Self-Study: Side Chains on a Small, Isoleucine-Rich Protein Surface

An arginine stands out on this target: it is the only positively charged residue in a site made mostly of isoleucines, small residues and a few acids. The target is the putative regulatory protein GYA87_06135, from the Terrabacteria group, and the binder is a 91-residue minibinder. Structures and binding outcomes alike are computed here; none is a laboratory measurement.

Target sequence: MTLANIGFGNLVSISRIISIVSPDSSPIKRLIQEAREEHRIIDATQGRKTRSVLITDSNHVILSAIQPDTIATRFESI
Starting binder, the first template: MSRRRRERARILAAAFRAAYRRLERFDEDDEDARVTVDGVTVRRVGGMVVLEKRDPDGHLWRFYVPPRQLRRAIPLFALLLLAAEEDARRR

Modelled complex:
Amino acid sequence: MTLANIGFGNLVSISRIISIVSPDSSPIKRLIQEAREEHRIIDATQGRKTRSVLITDSNHVILSAIQPDTIATRFESI
Amino acid sequence: MSRRRRERARILAAAFRAAYRRLERFDEDDEDARVTVDGVTVRRVGGMVVLEKRDPDGHLWRFYVPPRQLRRAIPLFALLLLAAEEDARRR
Repeated sequence: MTLANIGFGNLVSISRIISIVSPDSSPIKRLIQEAREEHRIIDATQGRKTRSVLITDSNHVILSAIQPDTIATRFESI
Repeated sequence: MSRRRRERARILAAAFRAAYRRLERFDEDDEDARVTVDGVTVRRVGGMVVLEKRDPDGHLWRFYVPPRQLRRAIPLFALLLLAAEEDARRR
């Protein structure tokens, strides 16, 4: 089981992540809004700017203030 | 219209799958390995595979995917990429 800190001590297993993407495009912003309305958001930003959107296999959407490249490198040692 | 988008997405997904199959021929620790097929690029960052395509506006799209999830993620990325391209045209 491989875990990475996605900010502020929040740990996520790589096995749960389908993909990581930047929130800069409108389809991703719509995906986030839909997840929020359906209570499927896990907000790990502590109020800081969202830099990564993690799409998971449980339909939850995780928001992180850490850049996608940085999160990806935290899974490198696995 | 939506049928046409799905067919375009299937073509795009096939290009990503072809690029990834070629990438698999490189050593896993080759940090410079990248493969481009039909305008889509696949490379590695850390423990993840990065799917890339530049949209018509010149913006580079990146989707970071654990290797074990590529079968699920590639079709998803293809559809999101096409939706983003359609949205950009409307702006």

The arginine is the target's R30. Near it lie S25, S26, P27 and I28. A strand carrying I18, S19, I20 and V21 runs through the middle of the site, and a helix with D69, A72, T73, F75 and E76 borders the other side. The binder meets this surface with its strands 2, 3 and 4 and its helix 2. Each trial below changes the current template, and the question is always how the new version compares with it.

1. Trial 1 makes three mutations in the binder: R62Y on strand 4, and R72Y and A73I on helix 2. Do two tyrosines and an isoleucine help beside the target's central strand? Result: The variant is predicted to bind far worse, and the template stays. Before the change, R72 lies against the target's I18, while R62 and A73 make only slight contact with that strand. Afterwards the model gives no dependable placement, so new contacts cannot be read. All three side chains gain bulk or change shape, which may disturb the fit, but the blame cannot be divided.

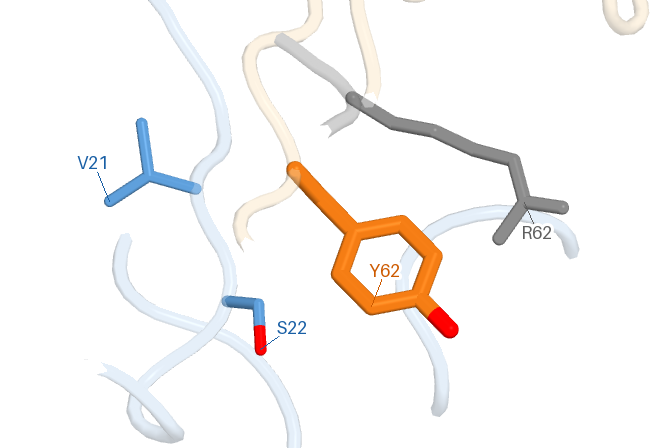
Close-up of R62Y, with the old side chain in gray, the new one in orange and the target's V21 and S22 in blue. Throughout, dashed lines are the polar contacts of just the one model drawn; the text goes by what most predictions agree on, which may be fewer bonds.

2. Trial 2 combines G46D in a binder loop, Y64H on strand 4 and L80I on helix 2. Can histidine stand in for tyrosine here? Result: This is a far poorer predicted binder, so the template is unchanged. In the template, Y64 pairs backbone to backbone with the target's I20, packs against I20, P68 and D69, and hydrogen-bonds to D69. L80 covers I28. The variant has no trustworthy pose. One possible factor is D46, which puts a negative charge near the target's E76.

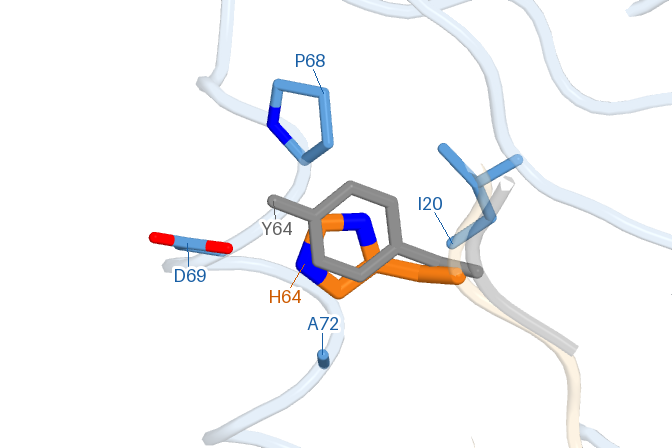
Y64H laid onto the earlier design's pose, with the target's I20, P68, D69 and A72.

3. Trial 3 pairs G47S in a loop with F63L on strand 4. Is leucine an adequate substitute for phenylalanine? Result: The variant ranks far lower, and the template holds. L63 still packs on the target's S19 and V21, as F63 does. G47 loses its backbone hydrogen bond with A72, while the S47 side chain bonds to the backbone of F75. Elsewhere M48 gains I14 and L76 loses I55. These modest shifts do not account for so large a drop.

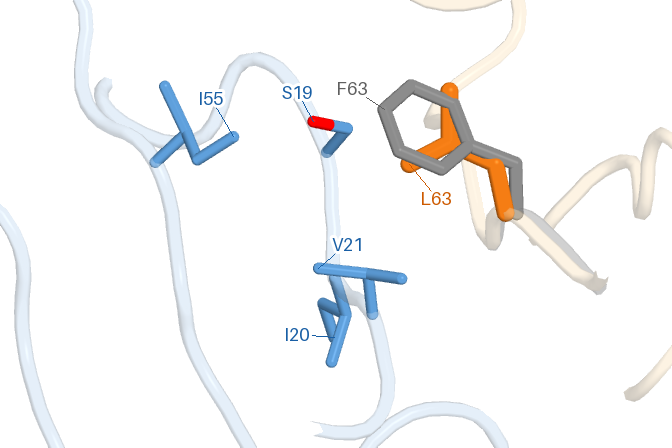
Close-up of F63L, with the target's S19, I20, V21 and I55.

4. Trial 4 brings M48Y on strand 3 together with P66V in the loop after strand 4. Does a ring at 48 suit the surface? Result: It is predicted to bind far worse, leaving the template in place. There, M48 packs on the target's I20, A72 and F75, and P66 on I14 and I17. The variant's position on the target is too uncertain to interpret. Tyrosine is bulkier and more polar than methionine, which may fit this greasy patch less well, though P66V could matter just as much.

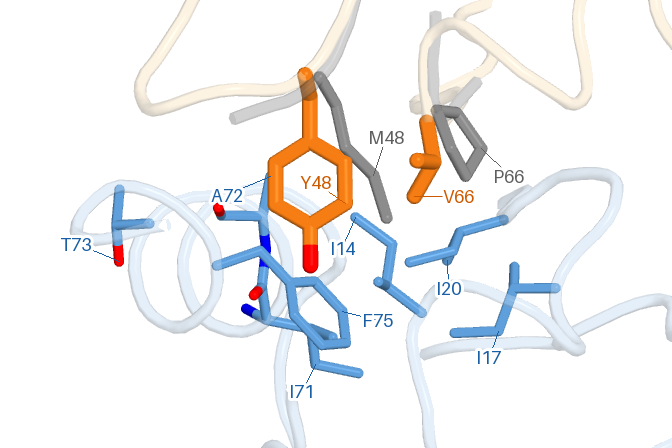
M48Y and P66V laid onto the earlier design's pose, with the target's I14, I17, I20, I71, A72, T73 and F75.

5. Trial 5 carries G46P in a loop, Y64R on strand 4 and D87S near the end of helix 2. Could arginine at 64 exploit a nearby acid? Result: No gain appears; the variant is a far poorer predicted binder and is dropped. Y64 has the contacts with I20, P68 and D69 described in trial 2, and D87 both hydrogen-bonds to the target's S26 and forms a salt bridge with R30. No reliable complex emerges for the variant. Serine has no charge to offer R30, a likely part of the loss.

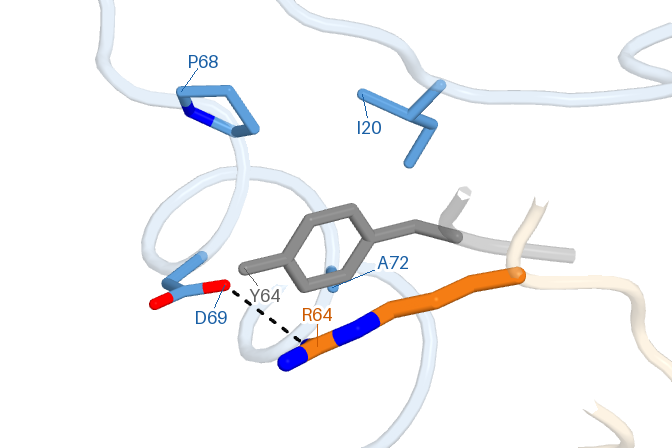
Close-up of Y64R, with the target's I20, P68, D69 and A72.

6. Trial 6 enlarges or reshapes three neighbors: Y64W and V65L on strand 4, and P66L in the following loop. Is more greasy surface better? Result: The variant ranks far below the template, which remains. The original Y64 touches I20, P68 and D69, V65 only grazes I18 and S19, and P66 rests on I14 and I17. The model cannot settle the new arrangement. Tryptophan's extra size may be hard to accommodate, but three adjacent mutations cannot be told apart.

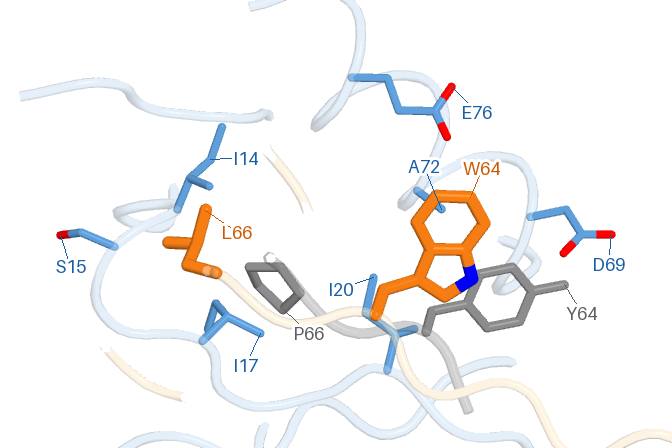
Close-up of Y64W and P66L, with the target's I14, S15, I17, I20, D69, A72 and E76.

7. Trial 7 joins G46Q in a loop to Y64F on strand 4, a mutation that removes only tyrosine's hydroxyl. Does so small a change matter? Result: The pair is predicted to bind far worse, so the template continues. Phenylalanine keeps the ring but cannot make the hydrogen bond that Y64 makes to the target's D69. That loss may contribute. G46Q changes at the same time, next to A72, T73 and E76, and without a confident model the two effects stay tangled.

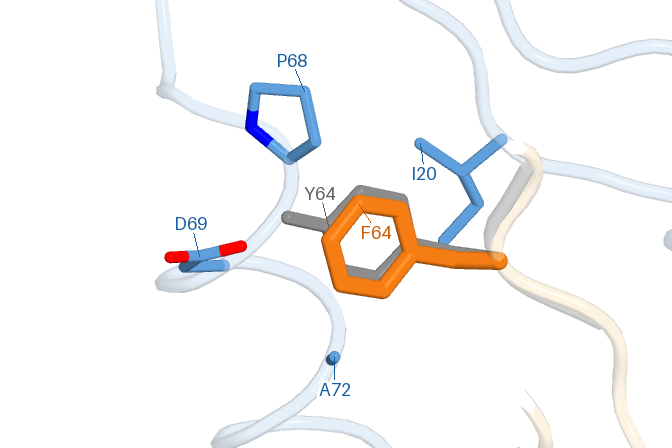
Close-up of Y64F, with the target's I20, P68, D69 and A72.

8. Trial 8 makes V45E on strand 2, with F63L and V65T on strand 4. What does an acid do at 45? Result: The outcome is a far poorer predicted binder, and the template stands. E45 sits close to the target's D69, where like charges should repel. L63 keeps S19 and V21, and T65 gains a side-chain hydrogen bond to the backbone of I18. Y64 picks up A72 but loses its hydrogen bond to D69; M48 loses I20 and P66 loses I17.

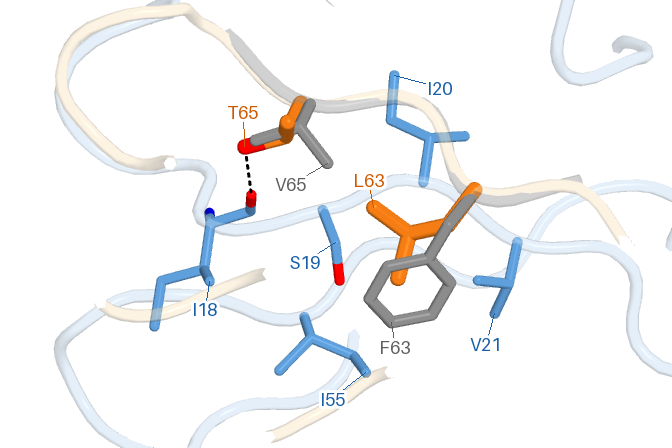
Close-up of F63L and V65T, with the target's I18, S19, I20, V21 and I55.

9. Trial 9 sets L12I on helix 1 beside R72I on helix 2. Is a charged side chain or a greasy one preferable at 72? Result: The variant is predicted to bind better, and it becomes the new template, carrying both mutations. Position 12 has no steady contact with the target before or after. Both R72 and I72 pack on the target's I18; a nonpolar side chain probably suits that isoleucine better than a charged one. Still, the mutations arrive together, so the credit is not proven.

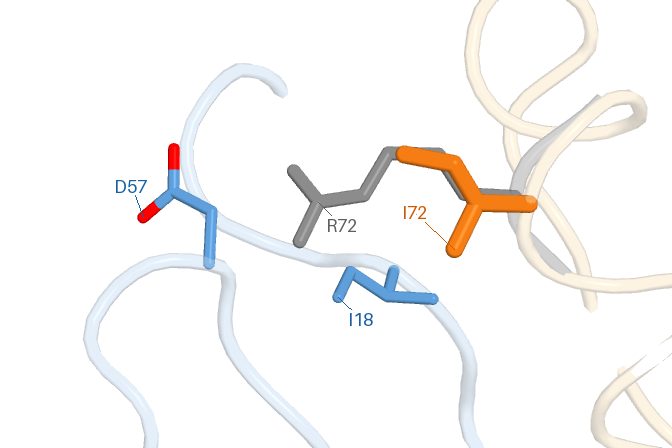
Close-up of R72I, with the target's I18 and D57.

10. Trial 10 puts R62Y on strand 4 with A83Y and D87W on helix 2. Can large aromatics serve the end of the helix? Result: It ranks far lower, and the template of trial 9 is kept. In that template A83 packs on the target's P27, while D87 bonds to S26 and pairs with R30. The modelled complex is too unsure to show replacements. Tryptophan cannot supply the negative charge that R30 meets in D87, a plausible part of the loss.

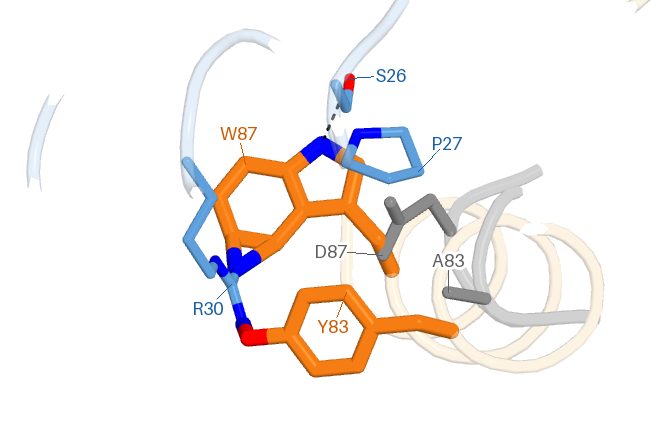
Close-up of D87W and A83Y, with the target's S26, P27 and R30.

11. Trial 11 changes helix 2 alone, with Q69V, A73I and D87Q. Does swapping polar for greasy at 69, and charged for neutral at 87, pay off? Result: It does not; this is a far poorer predicted binder, and the template is retained. Q69 packs on the target's I18, A73 barely reaches it, and D87 holds S26 and R30. No dependable pose shows what follows. Glutamine is polar but uncharged, so the salt bridge to R30 is no longer available.

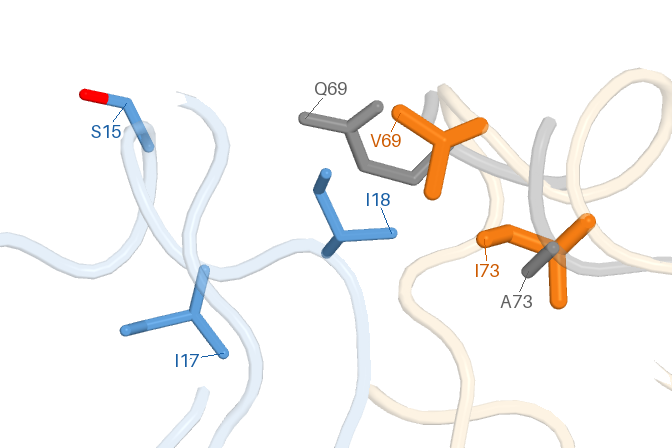
Close-up of Q69V and A73I, with the target's S15, I17 and I18.

12. Trial 12 also stays on helix 2: Q69N, L79R and A83E. How does the site receive a shorter amide and a new acid? Result: The variant ranks level with the template, so nothing is carried forward. N69 still packs on the target's I18 and adds a side-chain hydrogen bond to the backbone of I17. E83 keeps P27 and gains a salt bridge with R30, as opposite charges should. R79 has no steady contact. Why these additions bring no net gain is not visible in the contacts.

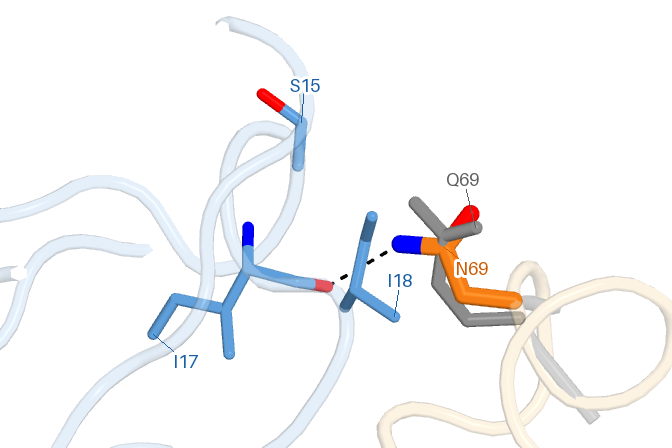
Close-up of Q69N, with the target's S15, I17 and I18.

13. Trial 13 trims two residues and charges a third: G47A in a loop, M48A on strand 3 and Q69K on helix 2. Which effect dominates? Result: The variant is predicted to bind worse, and the template is untouched. A48 keeps the target's F75 but gives up I20 and A72, as a much smaller side chain might. K69 holds I18, bonds to the backbone of S15 and forms a salt bridge with D57. Y64 gains A72 but loses its bond to D69, and P66 loses I17. The lysine's new contacts do not rescue the whole.

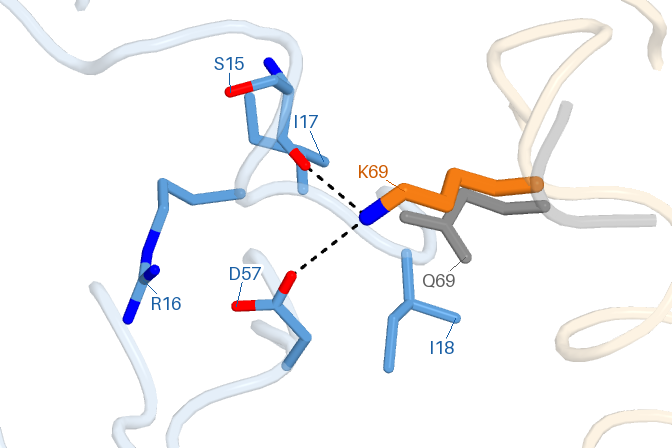
Close-up of Q69K, with the target's S15, R16, I17, I18 and D57.

14. Trial 14 combines V45F on strand 2 with F77A and A83E on helix 2. Does a ring at 45 find anything to cover? Result: This is a better predicted binder and the new template, with all three mutations kept. V45 packs only on the target's A72; F45 covers D69, A72 and T73, probably because it is larger. E83 keeps P27 and pairs with R30. Position 77 has no steady contact. M48 and Y64 lose I20 and F63 loses S19, while Y64 gains A72 and L80 gains P27. No single mutation can claim the gain.

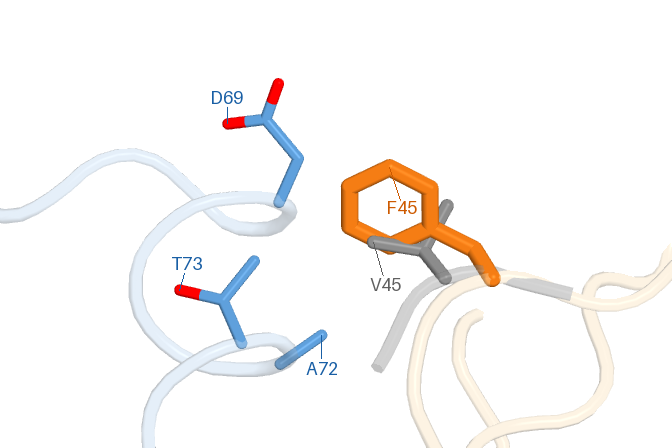
Close-up of V45F, with the target's D69, A72 and T73.

15. Trial 15 makes L80W and D87N on helix 2. Does a broader side chain make up for a lost charge? Result: The variant ranks far lower, so the template stays. W80 reaches the target's P27, I28, L31 and I55, where L80 meets only the first two. N87 keeps the hydrogen bond to S26 but, being neutral, loses the salt bridge with R30. L76 also loses I55. More contact at one position evidently does not guarantee a better prediction.

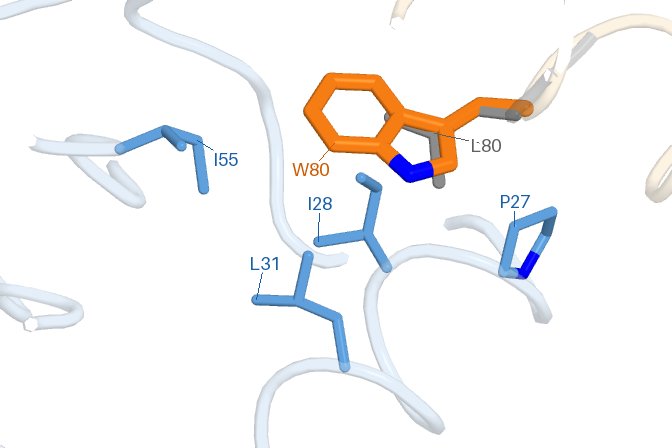
Close-up of L80W, with the target's P27, I28, L31 and I55.

16. Trial 16 pairs R62Q on strand 4 with A84L on helix 2. Is there room for leucine at 84? Result: There is no real change in predicted binding, and the template is not replaced. Q62 only brushes the target's I20 and V21, just as R62 does. L84 packs on P27, which A84 barely reaches. The extra greasy contact fits, yet brings no visible benefit, perhaps because other side chains already cover P27.

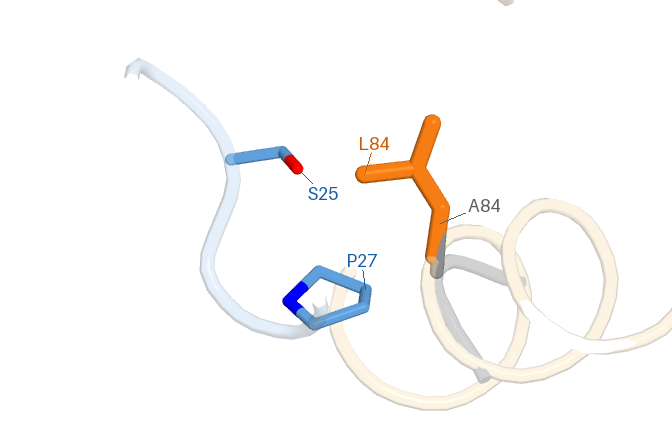
Close-up of A84L, with the target's S25 and P27.

17. Trial 17 joins F45L on strand 2, P66I in the loop and D87S on helix 2. Can leucine do the work of F45? Result: The variant is predicted to bind far worse, and the template remains. L45 keeps the target's D69 and A72 but loses T73; I66 keeps I14 but loses I17. S87 has no steady contact, so both S26 and R30 lose a partner there. M48 and Y64 regain I20, while Y64 loses A72 and L80 loses P27. The missing charge at 87 is a likely factor, not an isolated one.

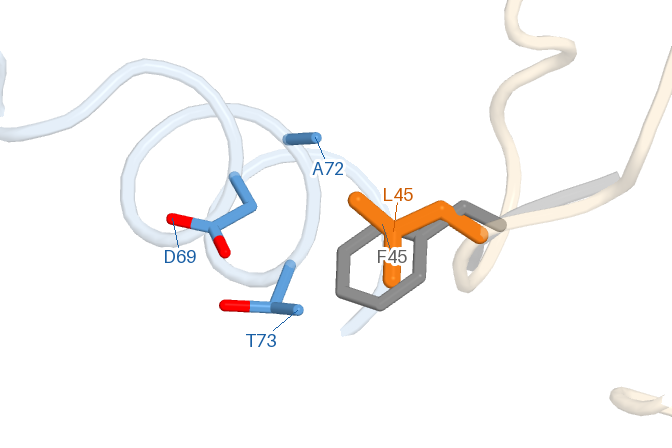
Close-up of F45L, with the target's D69, A72 and T73.

The overall best is therefore the design from trial 14, which is predicted to bind far better than the start. It carries L12I, V45F, R72I, F77A and A83E.

Final binder: MSRRRRERARIIAAAFRAAYRRLERFDEDDEDARVTVDGVTVRRFGGMVVLEKRDPDGHLWRFYVPPRQLRIAIPLAALLLLEAEEDARRR

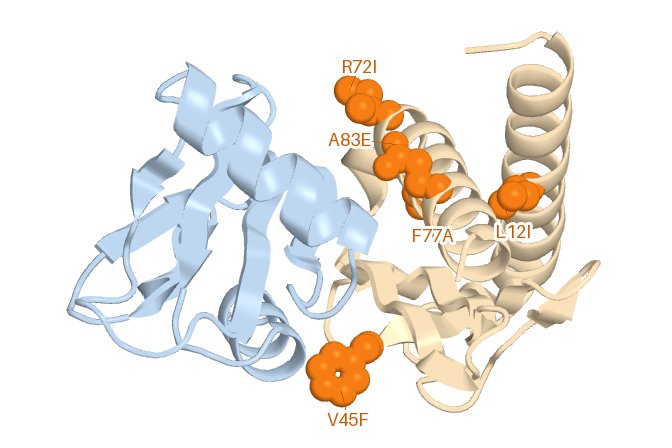
The whole final complex, with the target in pale blue, the binder in pale orange and the side chains that differ from the start as orange spheres.

What does this target want from a binder? The predictions favor acids facing R30. D87 is the clearest case: serine, tryptophan, glutamine and asparagine there all rank far lower, though always alongside other mutations. E83 adds a second acid in a better design, but also appears in one that merely ties.

Around the target's I18, the predictions favor a greasy residue at 72 and a polar one at 69. I72 arrives with a gain, while Q69 tolerates asparagine better than valine or lysine, as far as mixed trials can show.

On the strand side, keep Y64, whose four replacements all rank far lower in company, and F63, whose leucine version does so twice. Y64's bond to D69 is absent from the final model, so that bond alone does not explain its value. M48 and P66 are also best left alone. At 45 a broad, uncharged ring is favored; avoid an acid there, close to D69.

Finally, avoid judging a mutation by added contacts alone: W80 gains several in a variant that ranks far lower, and L84 gains one with no benefit. Since no trial tests a mutation singly, each lesson is a lead to test, not a rule.